The target was the carrier domain of novobiocin biosynthesis protein H from Streptomyces niveus. Its site was a patch of loops and neighboring helices, mixing acidic and hydrophobic side chains with exposed backbone.

Target sequence: GPRTPAEKVLCDIFRDLFDLVEIDVRSNFFEMGGNSILAVDLIQRAQEAGLTLMPRTVIDHPTIEQLAAIATLEE

Starting antibody Fv: VH: QVQLVQSGAEVKKPGASVKVSCKAFGYTFLISQMHWVRQAPGQGLEWVGWINPEFGITRYAQKFQGRVTMTRDTSISTAYMELSRLRSDDTAVYYCARQNPYNPRVLDSWGQGTMVTVSS VL: DIQMTQSPSSVSASVGDRVTIACQASQYIKSTLNWYQQRPGKAPQLLIYKASTLQSGVPSRFSGSGSGTDFTLTINSLQPEDFATYYCQQNNGYSSTFGGGTKLEIK

The two are predicted to dock like this:
Amino acid sequence: GPRTPAEKVLCDIFRDLFDLVEIDVRSNFFEMGGNSILAVDLIQRAQEAGLTLMPRTVIDHPTIEQLAAIATLEE
Amino acid sequence: QVQLVQSGAEVKKPGASVKVSCKAFGYTFLISQMHWVRQAPGQGLEWVGWINPEFGITRYAQKFQGRVTMTRDTSISTAYMELSRLRSDDTAVYYCARQNPYNPRVLDSWGQGTMVTVSS
Amino acid sequence: DIQMTQSPSSVSASVGDRVTIACQASQYIKSTLNWYQQRPGKAPQLLIYKASTLQSGVPSRFSGSGSGTDFTLTINSLQPEDFATYYCQQNNGYSSTFGGGTKLEIK
């Protein structure tokens, strides 16, 4: 399960984007059916929740665990 | 409009391989996963797998693991499904279907189907 | 794996009738259920997604309902073009499963 506030926020976004009941923080965005359009949606929702993500970051670090670590560093 | 055009019918012997193509028109090929679904004569729909054309990431139904390979050529907006070690029960119409890029749960456009017949 | 069970496997009805088709998932899937229509000799076409949302261009005589594990497709006032096979589908992003289909035949 999510261990940080950033991981919790991203888990909520992933569950909503993919209409899932459960999500693993190690799940890969693109292996779950994500694409470039959904990545833009992810970034927008994250920004609304106070997390700044760049499009390249989602491509290079596609798991919740990875994204949460990077978003925390940009504070 | 979105259109998926598949390669023509194939007749194969048991043990052979078949490679079916699906050329995409009317949308940006890279942004949508391409699914493959088959239908044996008189039977229902059976999901084979999908490919993410941007990154080449694939997922296959467990039944087909080790026998199916999905690839694509992004320069010609074409997806491929190759099924090896064919058996008579692989006789089916094989469809490609586009995953909607805004709703990843739905297959909103389908190819016309490719009949693959496997017979001795 | 999530299994999808459709019932009935076939139904005979007349133009103007109301038909209901059921689909049951082996596990909870929220509302991530789609319906497809397949006319004889044709590829399937998306009819309903997210259990109850009609795809653009689909007539209002079609409706879907349900959530969790039990879902229904209802066709009010059947038209000649509605005689086809209907499939439910769940798609969770990593795999997909279709129901066995329901063939709707003219009585």

All structures and binding outcomes here were computed, and none was measured. Antibody residues are marked HC (heavy chain) or LC (light chain), and unmarked residues belong to the target. Numbering is sequential along each chain.

The first candidate was LC Ser31Lys, at a CDR-L1 serine that only grazed the target's Asp19. Predicted binding was preserved, and the starting Fv remained the working design. Despite the nearby acid, the lysine found no lasting partner.

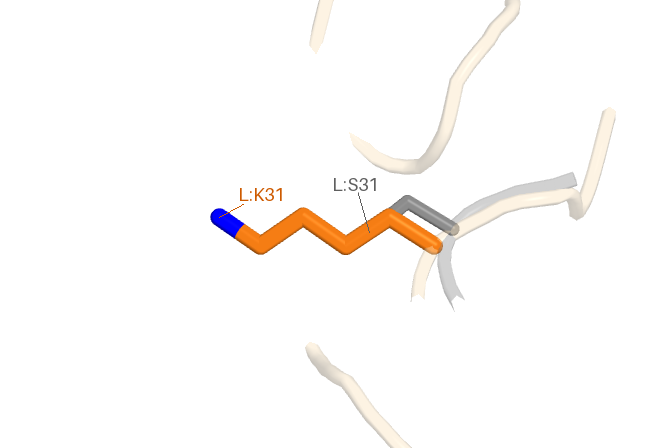
LC Ser31Lys, with the old side chain gray and the new one orange; target residues, otherwise blue, are too distant to appear. In every panel, a dashed line is a polar contact in that particular model; the text counts only contacts that most of the models share.

HC Asn103Tyr/LC Ser31Lys paired that mutation with one at a CDR-H3 asparagine lacking any stable target contact. Set against the working design, it was modelled as an equivalent binder and was not kept. The tyrosine lay against Asp19 and hydrogen-bonded to it, without evident benefit.

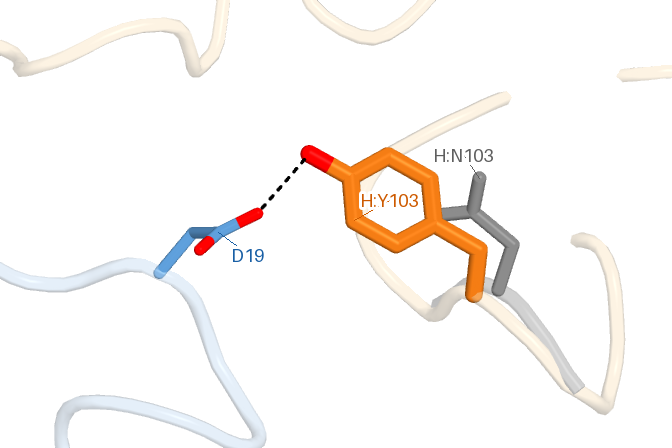
HC Asn103Tyr beside target Asp19.

HC Gln99Ser/Pro101His replaced a glutamine hydrogen-bonded to the Gly33 backbone and a proline touching Asn35 and Ile37. This candidate was predicted to grip just as firmly and was not adopted. Histidine kept the proline's contacts, while serine lost the glutamine's. New packing elsewhere, including HC Pro104 against Gly33, may have compensated.

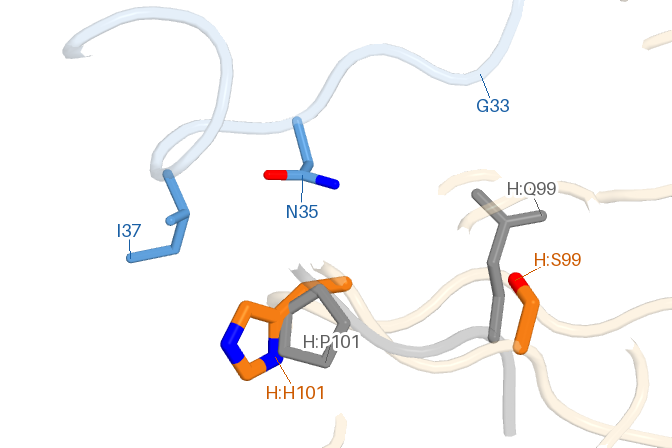
HC Gln99Ser/Pro101His with target Gly33, Asn35 and Ile37.

HC Gln99Tyr/LC Lys30Asn changed the same glutamine, plus a lysine that bonded to the Leu20 backbone and rested on Val21. Recognition was expected to deteriorate sharply. No reliable binding arrangement emerged, so crowding by the tyrosine and loss of the lysine's contacts were only possible explanations.

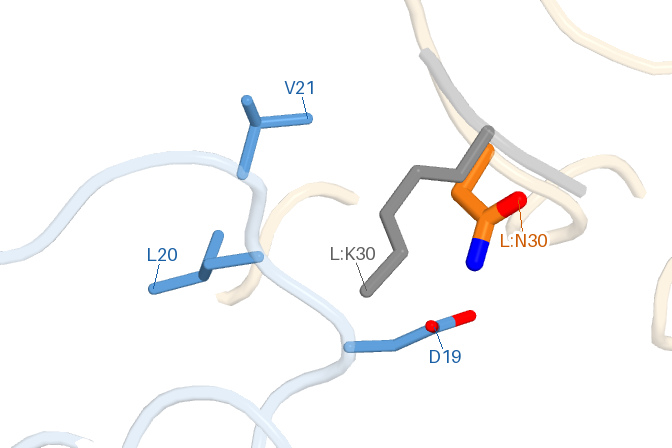
LC Lys30Asn, overlaid on the earlier design's pose, with target Asp19, Leu20 and Val21.

In CDR-H1, HC Ile31Thr/Gln33Arg altered an isoleucine contacting Asn35 and Ile37 and a glutamine lying against Gly33. The complex was predicted to form far less readily, and its geometry was uncertain. A long, charged arginine may have fitted poorly against the target loop, though neither mutation was tested alone.

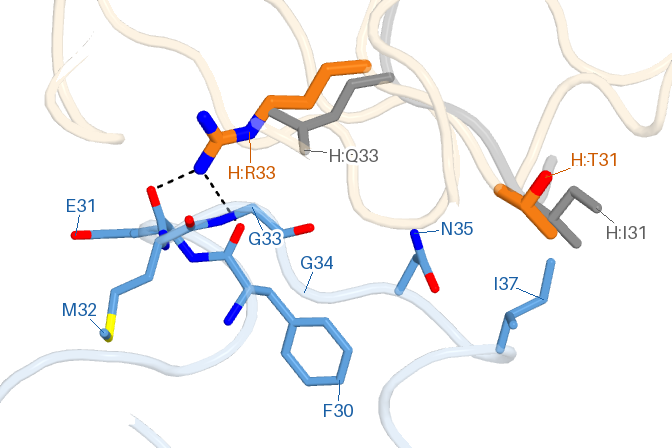
HC Ile31Thr/Gln33Arg with target Phe30 through Asn35, and Ile37.

HC Ile31Leu/Trp50Lys varied that isoleucine again, along with a CDR-H2 tryptophan touching Glu31. Computed binding was preserved, and the working design stayed unchanged. Leucine retained the isoleucine's contacts, and lysine bonded to the Glu31 backbone. Added hydrogen bonds around Phe30 and Glu31 perhaps offset the one lost between HC Glu54 and Ser36.

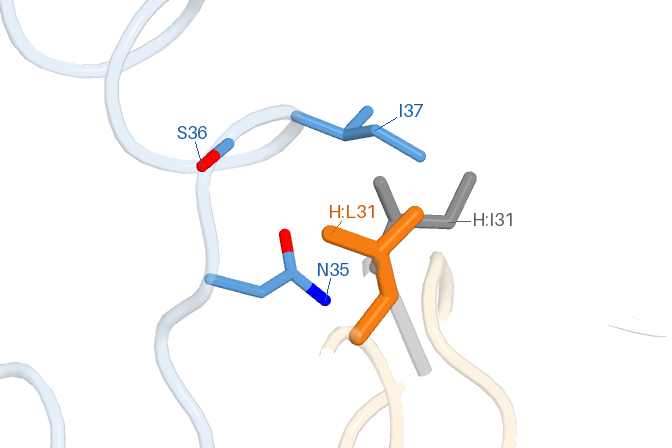
HC Ile31Leu with target Asn35, Ser36 and Ile37.

HC Gln33Arg/Arg105Gln exchanged the glutamine facing Gly33 and an arginine that leaned on Phe18 and bonded to its backbone. It was modelled as a much weaker binder than the working design, with no dependable placement on the target. Both candidates containing HC Arg33 had now fared badly, casting suspicion on it without isolating it.

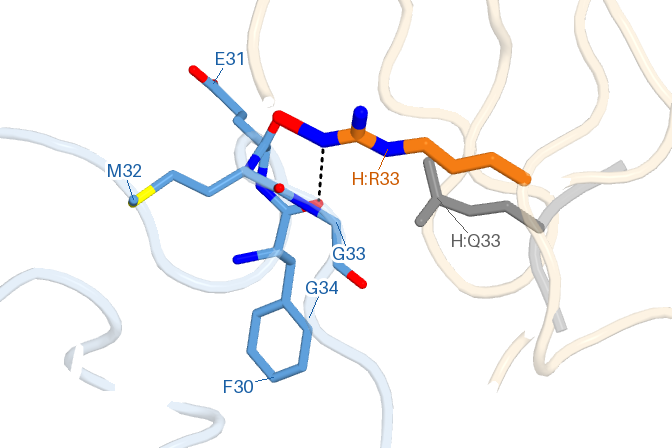
HC Gln33Arg with target Phe30 through Gly34.

HC Tyr102Gly/LC Ser31Ala removed a ring resting on Ile37 and trimmed the serine near Asp19. The resulting antibody was predicted to grip less firmly. Neither replacement maintained a target contact. Since the serine had already proved replaceable, lost hydrophobic packing or a floppier CDR-H3 seemed the likelier cause.

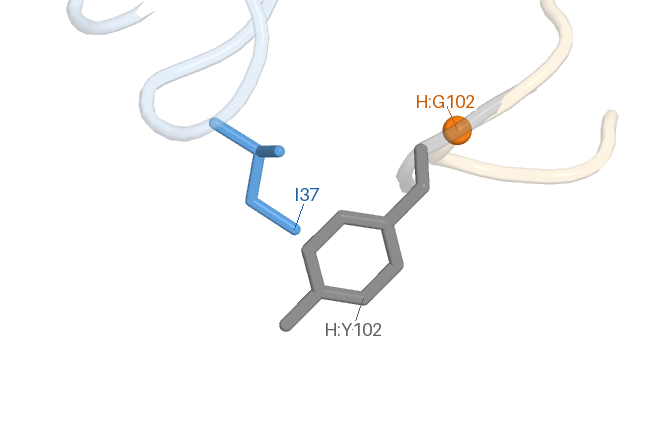
HC Tyr102Gly beside target Ile37.

HC Ile31Asn/Pro101Thr put polar side chains at positions that each touched Ile37 and hydrogen-bonded to Asn35. Recognition was expected to continue unaltered, and neither mutation was retained. Those contacts survived, probably because the hydrogen bonds came from the antibody's backbone, which different side chains can support.

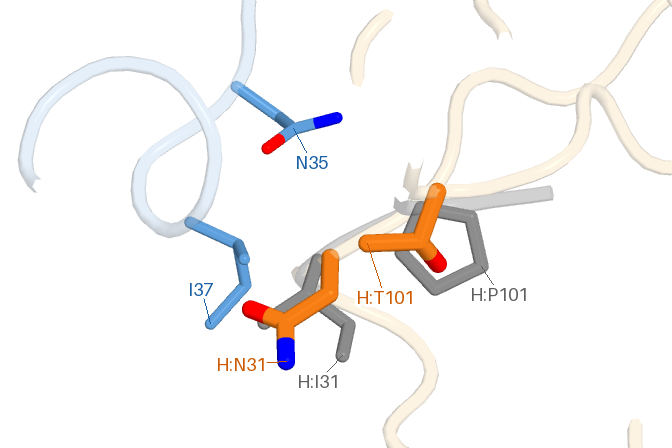
HC Ile31Asn/Pro101Thr with target Asn35 and Ile37.

HC Ile57Tyr/LC Gly93Pro changed a CDR-H2 isoleucine against Glu31 and a CDR-L3 glycine that skimmed Glu31, Met32 and Gly33. The complex was predicted to form more readily, and this became the working design. Tyrosine covered Phe30 as well as Glu31, while proline settled against Leu20 and Met32. Either could have helped by burying hydrophobic surface, and proline may also have stiffened its loop.

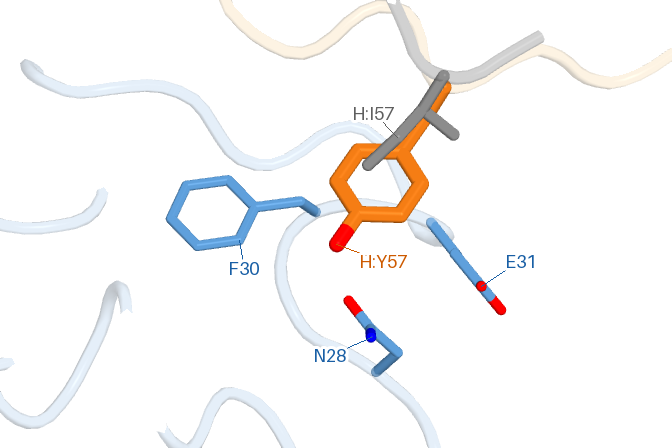
HC Ile57Tyr with target Asn28, Phe30 and Glu31.

HC Gln33Trp/LC Ser31Lys replaced the glutamine on Gly33 and a serine by now out of regular contact. Predicted binding improved, and both mutations were carried forward. Tryptophan spread across Phe30, Glu31, Met32 and Gly33 and hydrogen-bonded to the Gly34 backbone. Glycines leave backbone accessible to a flat ring, so the indole probably drove the gain, especially as the lysine made no lasting contact and had been neutral alone.

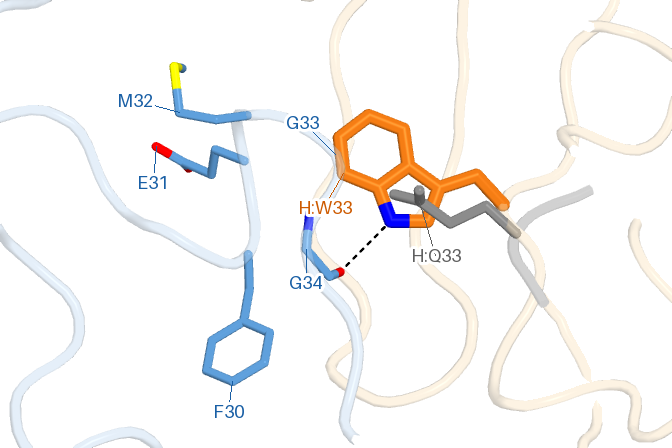
HC Gln33Trp with target Phe30 through Gly34.

HC Pro104Tyr/LC Pro93Met replaced two prolines, the first nestled among Phe18, Gly33 and Leu38, the second against Leu20 and Met32. Compared with the working design, this was a far weaker predicted binder. Methionine kept its predecessor's partners, but tyrosine lost them, suggesting that the HC position needed proline's compact shape or backbone constraint.

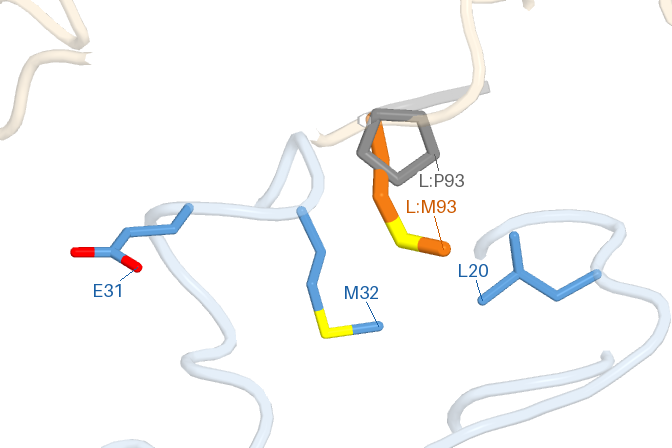
LC Pro93Met with target Leu20, Glu31 and Met32.

LC Ile29Ser changed a CDR-L1 residue with no persistent target contact. It yielded an antibody expected to grip less firmly. Serine also stayed off the target, and LC Lys30 gained packing against Asp19, so the contacts did not explain the decline. The isoleucine may have supported the loop from within.

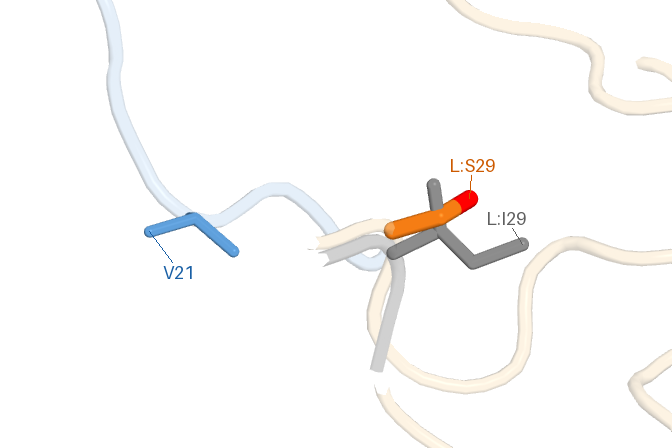
LC Ile29Ser near target Val21.

HC Asn103Tyr came up again, alone, at an asparagine that still did not engage the target. Recognition was predicted to improve, and the mutation joined the working design. Tyrosine packed against and hydrogen-bonded to Asp19, just as when it had brought no benefit. Its value apparently depended on the mutations acquired in between.

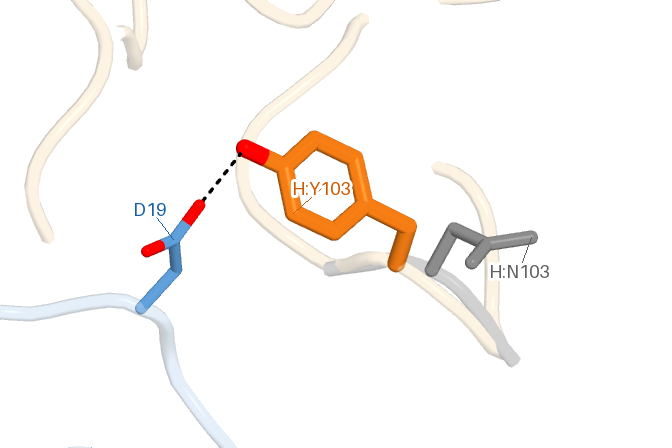
HC Asn103Tyr with target Asp19.

HC Tyr103Gly then took that ring away from Asp19. The modelled complex formed far less readily. The Asp19 contacts vanished, and neighboring HC Pro104 lost Phe18, Gly33 and Leu38. Glycine's flexibility probably unsettled this whole stretch of CDR-H3.

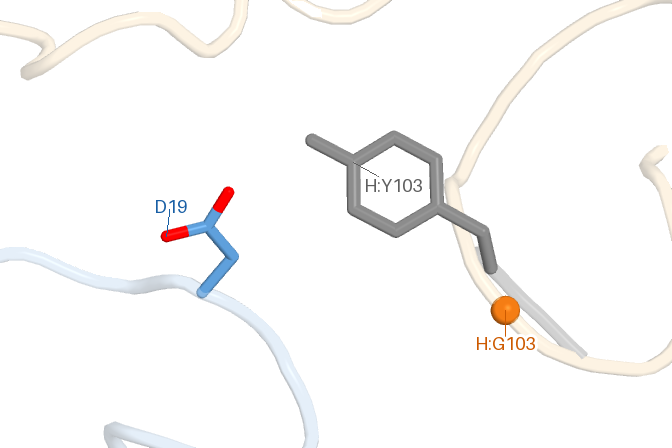
HC Tyr103Gly beside target Asp19.

HC Tyr103Asn/Arg105Gln reverted the same tyrosine and replaced the arginine bonded to the Phe18 and Asp19 backbone. Predicted binding was impaired. Asparagine let go of Asp19, and glutamine only brushed Phe18. The reversion alone could have explained a decline, leaving the arginine's contribution uncertain.

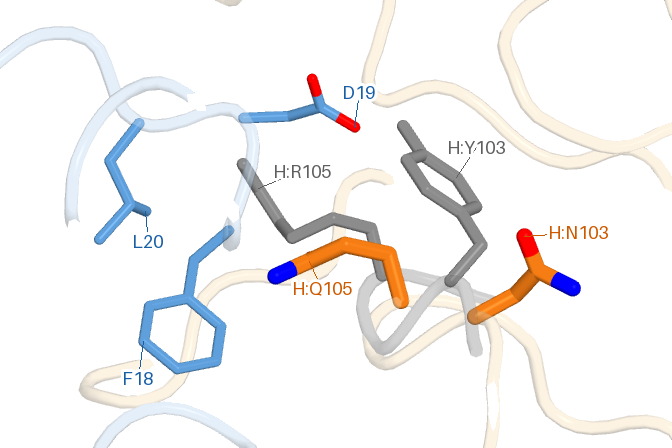
HC Tyr103Asn/Arg105Gln with target Phe18, Asp19 and Leu20.

HC Trp33Gly/LC Pro93Gly removed the indole spanning Phe30 through Gly34 and the proline against Leu20 and Met32. This candidate was computed to be a weaker binder than the working design. The HC glycine held no contact and the LC glycine only faint ones, consistent with lost packing at both positions.

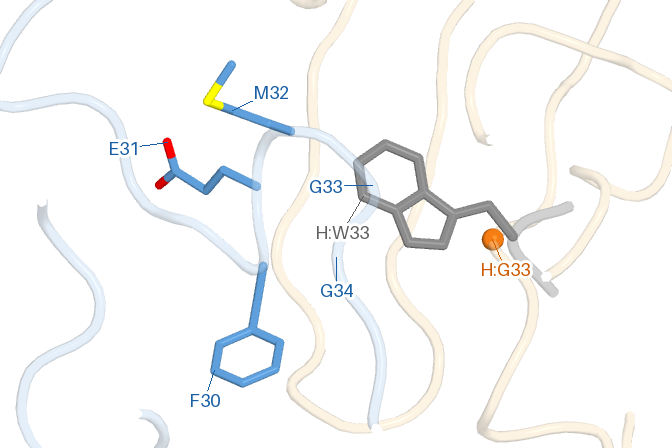
HC Trp33Gly with target Phe30 through Gly34.

HC Trp33Gln/Tyr102Arg changed that tryptophan and the tyrosine on Ile37. The antibody was predicted to grip less firmly. Arginine still reached Ile37, but glutamine touched only Gly33, and HC Tyr103 lost its hydrogen bond to Asp19. Reduced coverage of the target loop was a plausible cause, though the arginine may have contributed.

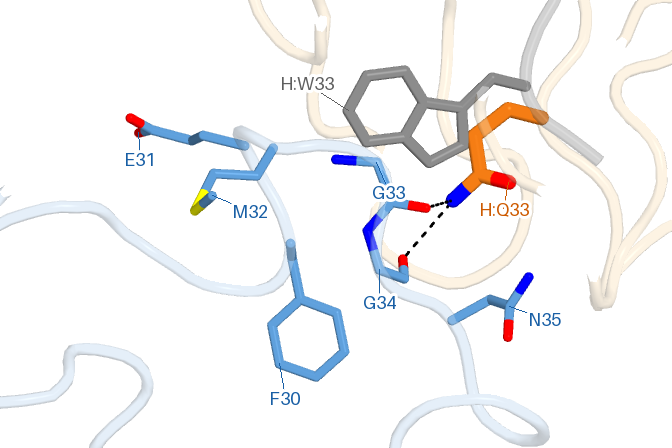
HC Trp33Gln with target Phe30 through Asn35.

The best design overall carried HC Gln33Trp/Ile57Tyr/Asn103Tyr and LC Ser31Lys/Gly93Pro. It had a confidently modelled interface and was predicted to bind far better than the starting Fv.

Final sequence: VH: QVQLVQSGAEVKKPGASVKVSCKAFGYTFLISWMHWVRQAPGQGLEWVGWINPEFGYTRYAQKFQGRVTMTRDTSISTAYMELSRLRSDDTAVYYCARQNPYYPRVLDSWGQGTMVTVSS VL: DIQMTQSPSSVSASVGDRVTIACQASQYIKKTLNWYQQRPGKAPQLLIYKASTLQSGVPSRFSGSGSGTDFTLTINSLQPEDFATYYCQQNNPYSSTFGGGTKLEIK

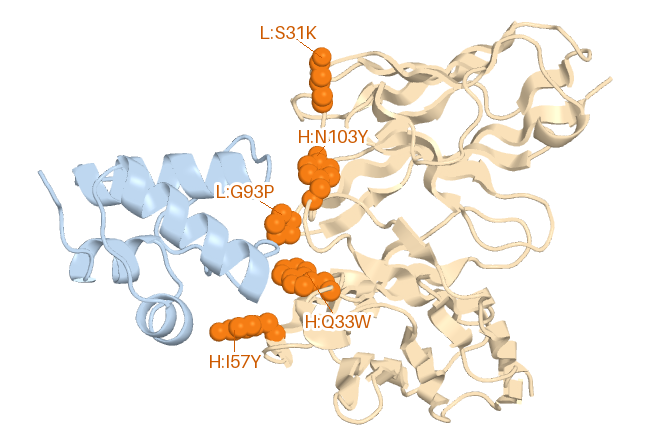
The whole final complex, with the target pale blue, the antibody pale orange and side chains differing from the start as orange spheres.

For this target, the predictions favored rings that combined packing with hydrogen bonding: HC Trp33 across Phe30 through Gly34, HC Tyr57 by Asn28, Phe30 and Glu31, and HC Tyr103 on Asp19. Only the last was isolated as a gain, and only in the improved background. They also favored compact prolines on hydrophobic patches, with HC Pro104 at Phe18 and Leu38 and LC Pro93 at Leu20 and Met32. HC Tyr102 covered Ile37, while positively charged HC Arg105 and LC Lys30 engaged the region around Asp19, the lysine through a salt bridge.

HC positions 31 and 101, which bonded through their backbones, tolerated different side chains, as did the peripheral LC position 31. The changes to avoid, several judged only in pairs, were arginine at HC 33, tyrosine at HC 99 or 104, serine in place of LC Ile29, and glycine in place of the aromatic side chains at HC 33, 102 and 103.